The surface that the binder covers on its target, a DinB family protein from Bacteroidota, is largely hydrophobic. It consists of a helix rich in phenylalanine, methionine and leucine, the lysine-rich loop that follows it, and neighbouring parts of another loop, a strand and other helices. The binder is a three-helix miniprotein of 66 residues. All structures here are modelled, so every effect on binding should be read as a prediction, not a measurement.

Target sequence: MKDPVFIQQMIQYGREAGEKVKQEFSTITPQQLNWKPGEDNWSIGQCLDHLILSDCAYFPTFKKIAEGEFKESFWENWSPFGGFFGRMMVFLLQEKVKKKMNAPKKLLPSESKIEPEILERFQKHLDSFIEYINDCRMVDIDKTHITSPVSGFVTYSLRNTIKFLVQHEHRHINQAIKIKNNKNFPV

Starting binder sequence: SQAARDVASLRQFIDVFADFAEEGDREAANLLRGSRAMLAHVERFPESRRSKQDLAGIRLVASYVS

Co-folded model of the target and the binder:
Amino acid sequence: MKDPVFIQQMIQYGREAGEKVKQEFSTITPQQLNWKPGEDNWSIGQCLDHLILSDCAYFPTFKKIAEGEFKESFWENWSPFGGFFGRMMVFLLQEKVKKKMNAPKKLLPSESKIEPEILERFQKHLDSFIEYINDCRMVDIDKTHITSPVSGFVTYSLRNTIKFLVQHEHRHINQAIKIKNNKNFPV
Amino acid sequence: SQAARDVASLRQFIDVFADFAEEGDREAANLLRGSRAMLAHVERFPESRRSKQDLAGIRLVASYVS
Repeated sequence: MKDPVFIQQMIQYGREAGEKVKQEFSTITPQQLNWKPGEDNWSIGQCLDHLILSDCAYFPTFKKIAEGEFKESFWENWSPFGGFFGRMMVFLLQEKVKKKMNAPKKLLPSESKIEPEILERFQKHLDSFIEYINDCRMVDIDKTHITSPVSGFVTYSLRNTIKFLVQHEHRHINQAIKIKNNKNFPV
Repeated sequence: SQAARDVASLRQFIDVFADFAEEGDREAANLLRGSRAMLAHVERFPESRRSKQDLAGIRLVASYVS
């Protein structure tokens, strides 16, 4: 079904992510941006860069949806179990669930130092992401299924995709805030 | 191996779903049932196409929730 209430909720939650970044990181120095709690940990900059890269992988699909040109493959239309992995992501990305999980398995961060412009890039990125979410008000988000840009076999509903991507924003922004609040964070 | 790491992730998710299902969360109970069935199939038929696809999905989920 079309669900404009859900779309507005996701837009609001996405905007809250952006406001959190402005409030927490507007005055950090390049040293602070790239500081890591340990060798295998992420910096604040790497958290934001990861979010941009992760979301951008979906933008070609969102663009097709916005243009009315998206066509589901046979596999996306066939699966009666479509959305299982999307439902897993939505459930596991809840903050109260994160508190019960063991120390996270680490994605390797980018190896490059992150330029201070990442903060402005993230805000512009988030504006684009929110526009794509808004464009999804035009389609049935429960009947529209997309394929993961990383795995050709994993599909999820557009509803669950929007949900877990916005949850994912908050997951790594909260991670970045914890880095800023670390005892050893340079002041 | 990668498959062993993916199975470990699936087991961790099952433990989380079980905790929330015990507290009455209906979605957790549904995810628990599906995840347990997936684990059973993967352990019985580790080389099947279905098992490899399921573990690739688990790997993707783990990359987002970690």

At the outset, the binder's F13, F17 and F20 (helix 1) and L31 and M38 (helix 2) lie along the target's stretch from F84 to M101. Helix 3 contributes binder residues I58, L60, V61, Y64 and V65, and extends the interface to the target's V150, F164 and R171. Each mutant changes the binder and is compared with the working design, the best sequence up to that point, whose mutations are carried forward.

Q12L, in helix 1, makes the modelled interaction weaker. The glutamine only brushes the target's M101 and N102, and the leucine only brushes N102. Although the binder's V65 gains contact with target M101, the leucine itself finds little to bury against, which may make it a poor exchange for a polar side chain.

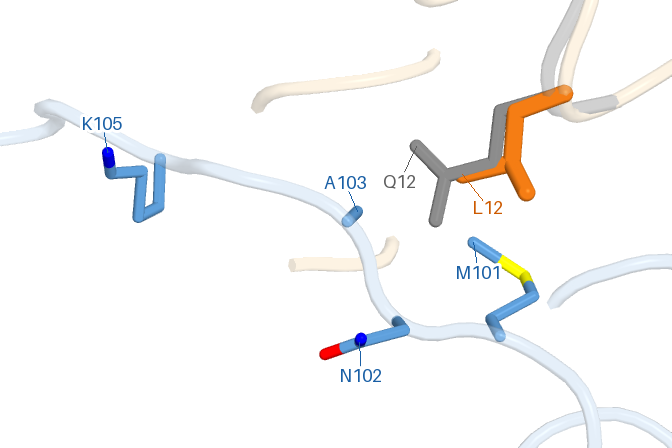
Q12L beside target residues M101, N102, A103 and K105, with the old side chain in gray, the new one in orange and the target's residues in blue. Throughout, dashed lines are the polar contacts of just the one model drawn; some don't hold up in repeat predictions, and the text doesn't count them.

With F17L, also in helix 1, the modelled interaction is essentially unchanged. The phenylalanine rests on the target's M88, F91 and L92, whereas the smaller leucine keeps M88 and F91 only. Binder I58 also loses target M88, while binder V16 gains target M101. A smaller hydrophobic group seems adequate, but offers no reason to replace F17.

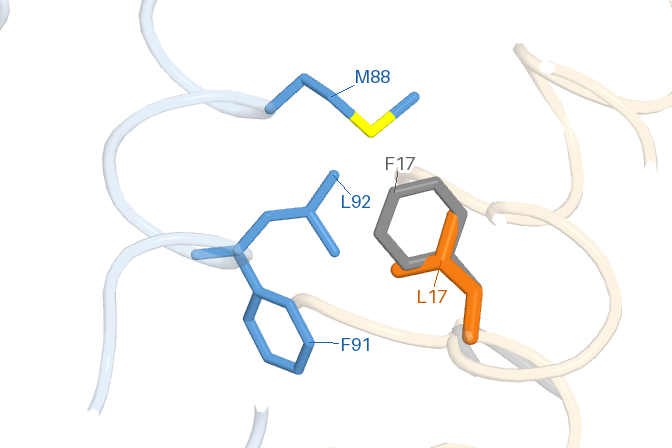
F17L with the target's M88, F91 and L92.

Q53R, in helix 3, likewise leaves the modelled interaction where it was. Both side chains lie against the target's F153, and binder V16 again picks up target M101. The added charge finds no steady partner, and the mutation is not kept.

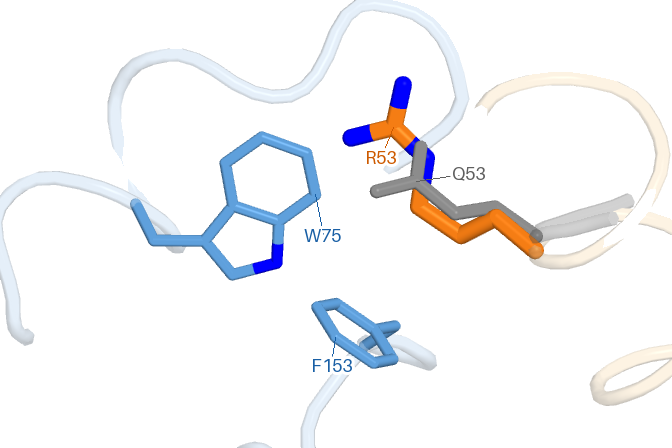
Q53R near the target's W75 and F153.

The modelled interaction becomes much weaker with F13N. The phenylalanine in helix 1 sits against the target's M88, L92 and M101, but the mutant cannot be placed reliably on the target, so its contacts are unknown. An amide may be unwelcome among these nonpolar side chains, or asparagine, a poor helix former, may disturb the binder itself.

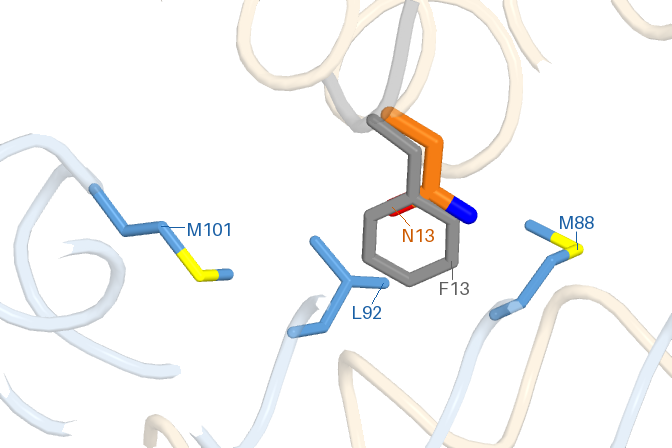
F13N laid onto the earlier design's pose, with the target's M88, L92 and M101.

D54Y, in helix 3, strengthens the modelled interaction. The aspartate hardly reaches the target's F85, whereas the tyrosine lies against target F81, which the binder's Q53 now touches as well. The gain plausibly comes from replacing a charge beside a phenylalanine-rich patch with a ring that can cover part of it. This mutant becomes the working design.

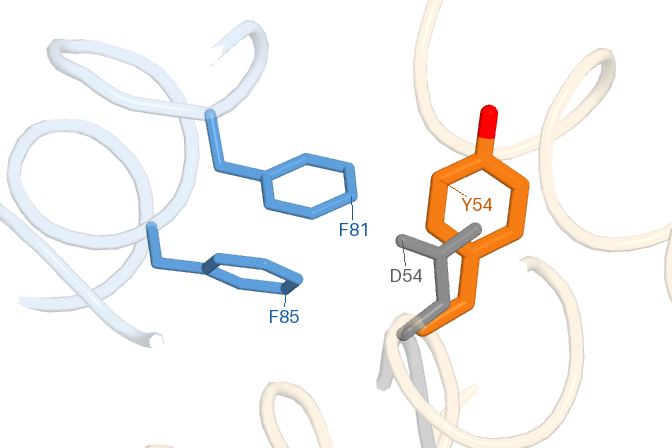
D54Y with the target's F81 and F85.

R59S makes no appreciable difference to the modelled interaction. Neither arginine nor serine at this helix 3 position holds a steady contact with the target, so there is apparently little to lose or gain. The working design retains R59.

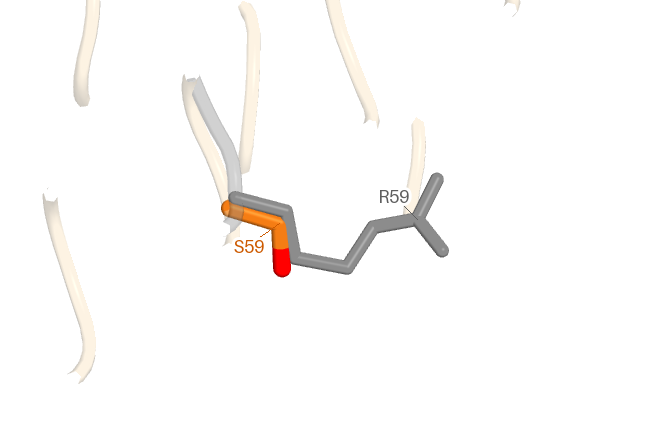
R59S, with no target residue close enough to be drawn.

V65W, at the end of helix 3, gives a weaker modelled interaction. The valine touches the target's L92 and L93; the tryptophan keeps L92, gives up L93 and extends to M101 and P104. The backbone hydrogen bond to target R171 survives. Reaching more of the target is no advantage here, perhaps because the large ring fits awkwardly between its helix and loop.

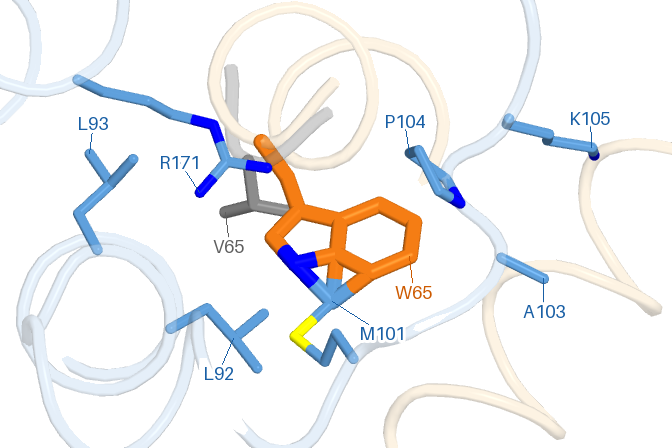
V65W among the target's L92, L93, M101, A103, P104, K105 and R171.

Under V65A, the modelled interaction holds about level. Alanine keeps the contact with the target's L92 and the backbone bond to R171, but cannot reach L93. Binder Q53 also leaves target F81, and binder Y64 loses its hydrogen bond to target Y58. The valine's extra bulk appears dispensable, though the working design stays as it is.

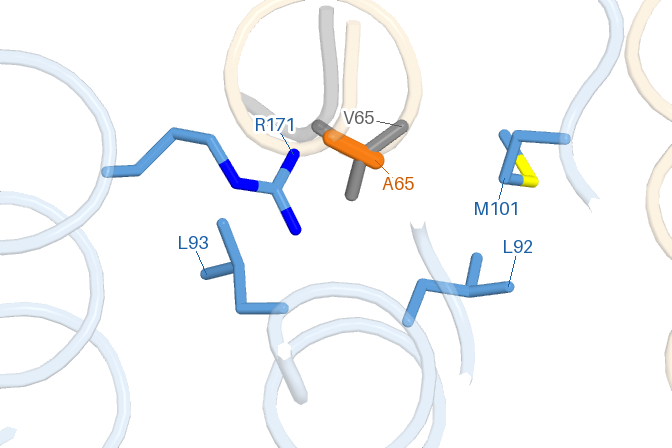
V65A with the target's L92, L93, M101 and R171.

F13S has little effect on the modelled interaction and is not adopted. In the working design, F13 rests on the target's M88 and L92; serine merely grazes them, while binder Q12 settles against target M101. The ring is therefore not essential in this background, and loss of hydrophobic bulk alone cannot readily account for F13N. The contacts do not explain why the two polar residues differ so much, although F13N was tested without Y54.

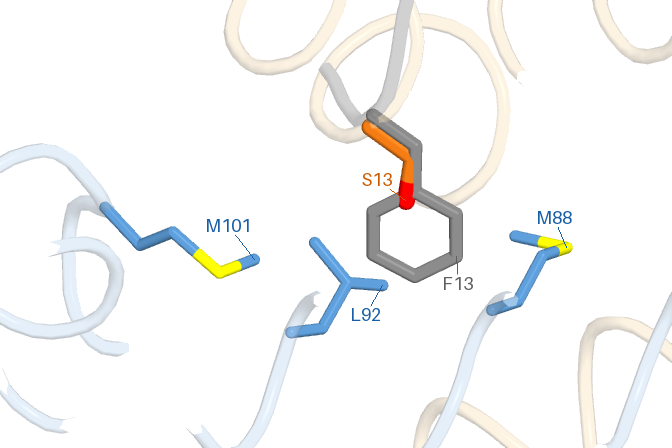
F13S with the target's M88, L92 and M101.

The double mutant Q12L/E27R weakens the modelled interaction. Leucine now lies against the target's M101, A103 and P104, where glutamine made only glancing contact, and binder V65 and S66 gain target M101 and K106, respectively. In helix 2, however, E27R removes a salt bridge to the target's R87 and puts a like charge in its place, with no steady contact. That is a plausible cost, but Q12L was also unfavourable alone, so the loss cannot be assigned to either mutation.

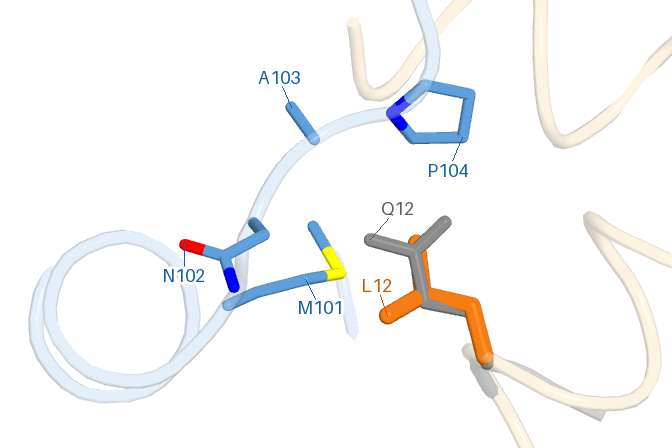
Q12L in the double mutant, with the target's M101, N102, A103 and P104.

I58W leaves the modelled interaction far weaker. The isoleucine in helix 3 nestles against the target's F85 and M88, and with tryptophan no dependable binding arrangement emerges. The likely reason is that this closely packed site has no room for so large a ring.

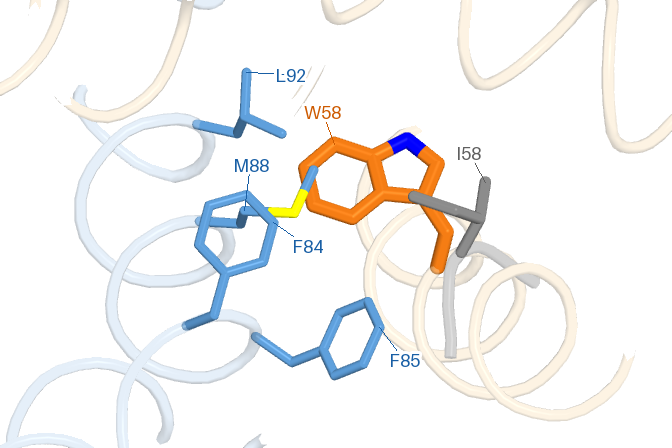
I58W laid onto the earlier design's pose, with the target's F84, F85, M88 and L92.

After Q12N, the modelled interaction is much the same, and Q12 is retained. The glutamine skims the target's M101 and A103, the asparagine skims N102, and binder Q53 loses target F81. Taken with the leucine mutants, this suggests that a polar residue suits this edge of the interface, whatever its exact length.

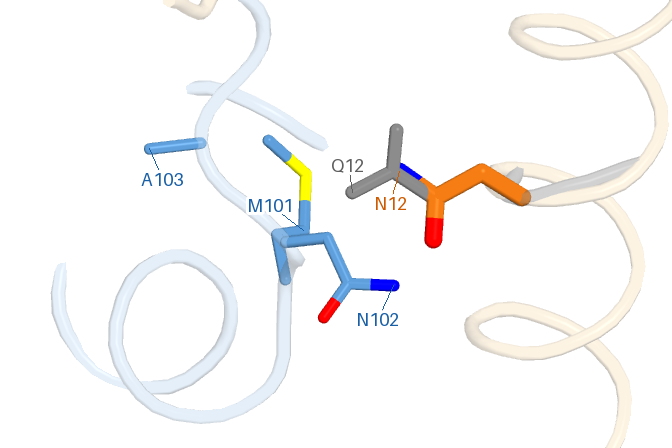
Q12N near the target's M101, N102 and A103.

F13I/R59S makes the modelled interaction stronger. Isoleucine keeps the target's M88 and L92 and adds M101, while serine forms a hydrogen bond to target K106. Binder V16, V65 and S66 gain the target's K99, M101 and A103, respectively. In exchange, binder F20 and E23 lose their packing and salt bridge with target K100, and binder V61 loses target M88. The binder appears to settle differently against the lysine-rich loop. R59S alone was neutral, which points to F13I or to the combination, but F13I is not tested separately. Both mutations join D54Y in the working design.

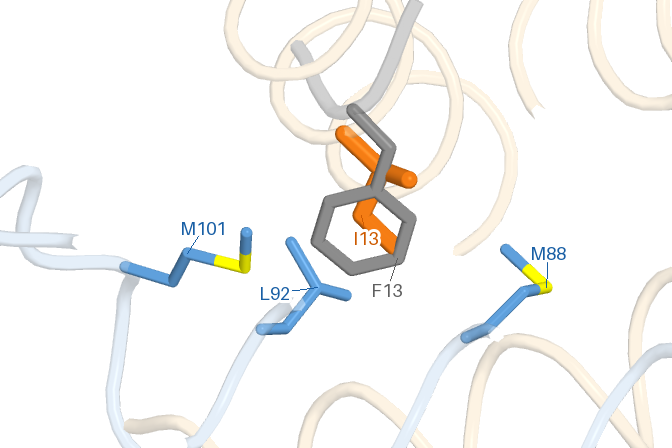
F13I in the double mutant, with the target's M88, L92 and M101.

The modelled interaction weakens sharply with L60Q. The leucine in helix 3 bridges the target's M89, V150 and V154; glutamine keeps only V150 and forms a hydrogen bond to S148. Binder Y64 gains target L165 but loses its hydrogen bond to target Y58. A new polar bond evidently does not repay the loss of nonpolar packing in this recess.

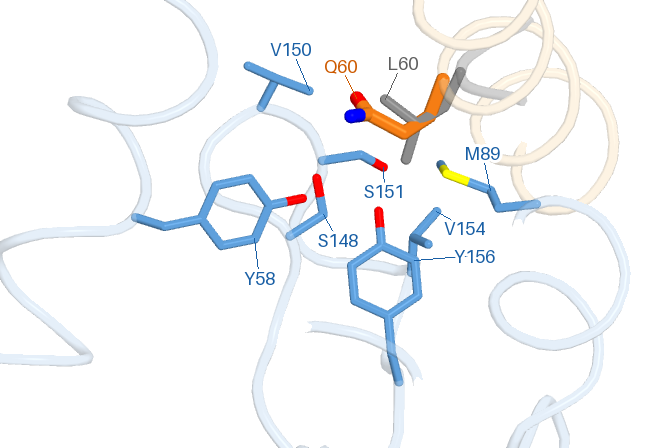
L60Q among the target's Y58, M89, S148, V150, S151, V154 and Y156.

G57K, also in helix 3, produces a much weaker modelled interaction. Glycine only just meets the target's F85 and V154, whereas lysine presses on F85, F153 and V154. Meanwhile binder I58 and V61 lose target F85, and binder L60 loses target M89. The long, charged side chain probably props the helix away from the hydrophobic surface that its neighbours use.

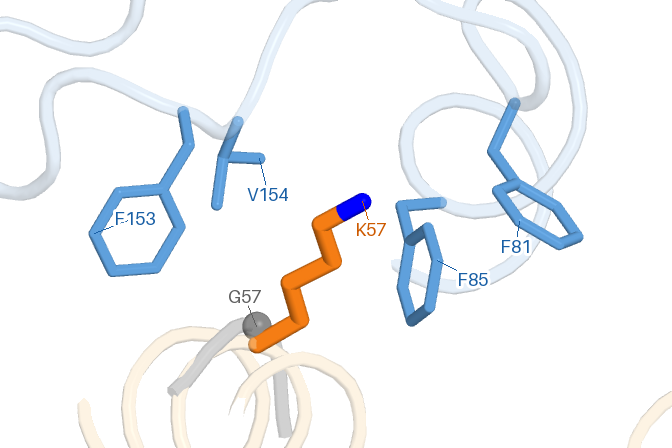
G57K with the target's F81, F85, F153 and V154.

When V65A is made in the present working design, the modelled interaction gets stronger. Alanine gives up the valine's packing against the target's L93 and M101, keeps L92 and the backbone bond to R171, and adds a hydrogen bond between its own backbone and that of M101. Binder M38, L60 and V61 gain the target's F81, K106 and M88, respectively. The small side chain may allow a closer approach to the loop. Since the same mutation was neutral before F13I/R59S, its benefit seems to depend on that background. It is carried forward.

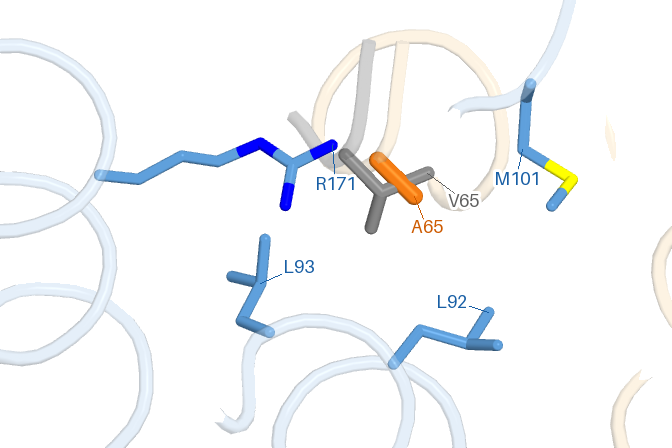
V65A in the design carrying F13I/D54Y/R59S, with the target's L92, L93, M101 and R171.

A28M/Y54F neither strengthens nor weakens the modelled interaction noticeably. Methionine in helix 2 touches the target's F91, as alanine did, and phenylalanine rests on target F81, as tyrosine did. Binder D25 loses both its contact with target F91 and its salt bridge to target K96. The ring at position 54 appears to matter more than its hydroxyl, although the two mutations could offset each other. Neither is kept.

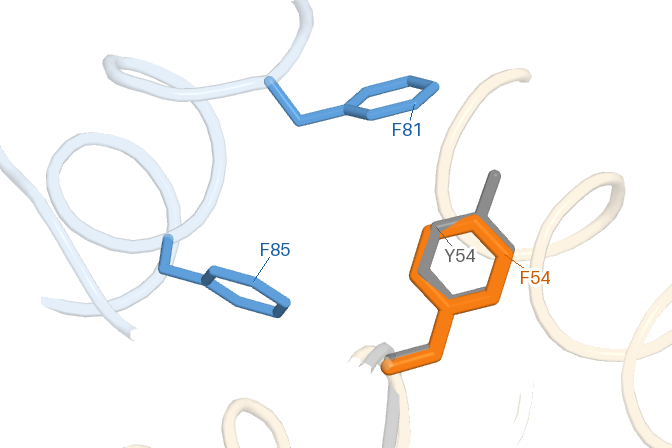
Y54F in the double mutant, with the target's F81 and F85.

The best design overall thus carries F13I/D54Y/R59S/V65A. Its modelled interaction is far stronger than that of the starting binder, and its interface is predicted with confidence.

Final binder sequence: SQAARDVASLRQIIDVFADFAEEGDREAANLLRGSRAMLAHVERFPESRRSKQYLAGISLVASYAS

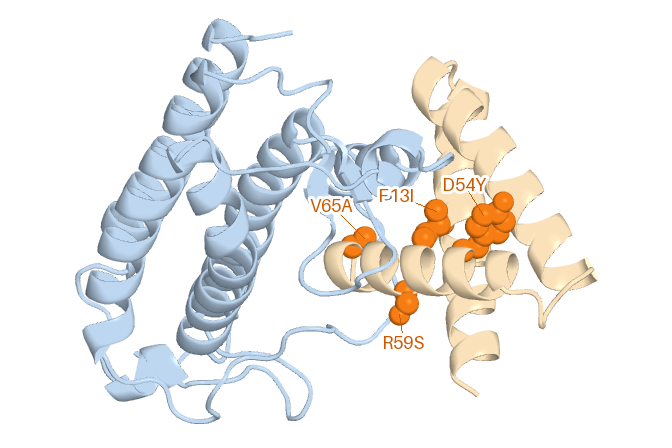
The whole final complex, with the target in pale blue, the binder in pale orange and the side chains that differ from the start as orange spheres.

For this target, the predictions favour a closely fitted hydrophobic face with polar edges. Helix 3 of the binder supplies much of it: an aromatic ring at 54 for the target's F81, a moderately sized aliphatic residue at 58 for F85 and M88, and leucine at 60 for M89, V150 and V154. Glycine at binder position 57 leaves room for that packing. Binder position 17 accepts phenylalanine or leucine, and isoleucine at 13, paired with serine at 59, suits the target's M88, L92, M101 and K106. In that setting, alanine at binder position 65 is preferred, with backbone bonds to target M101 and R171. The binder's F20, L31, M38, V61 and Y64 complete the nonpolar face, though none was varied. At the edges, the models support a polar residue at binder position 12 and, less firmly, an acid at 27 opposite target R87. They disfavour tryptophan at binder positions 58 and 65, lysine at 57, glutamine at 60, asparagine at 13 and leucine at 12.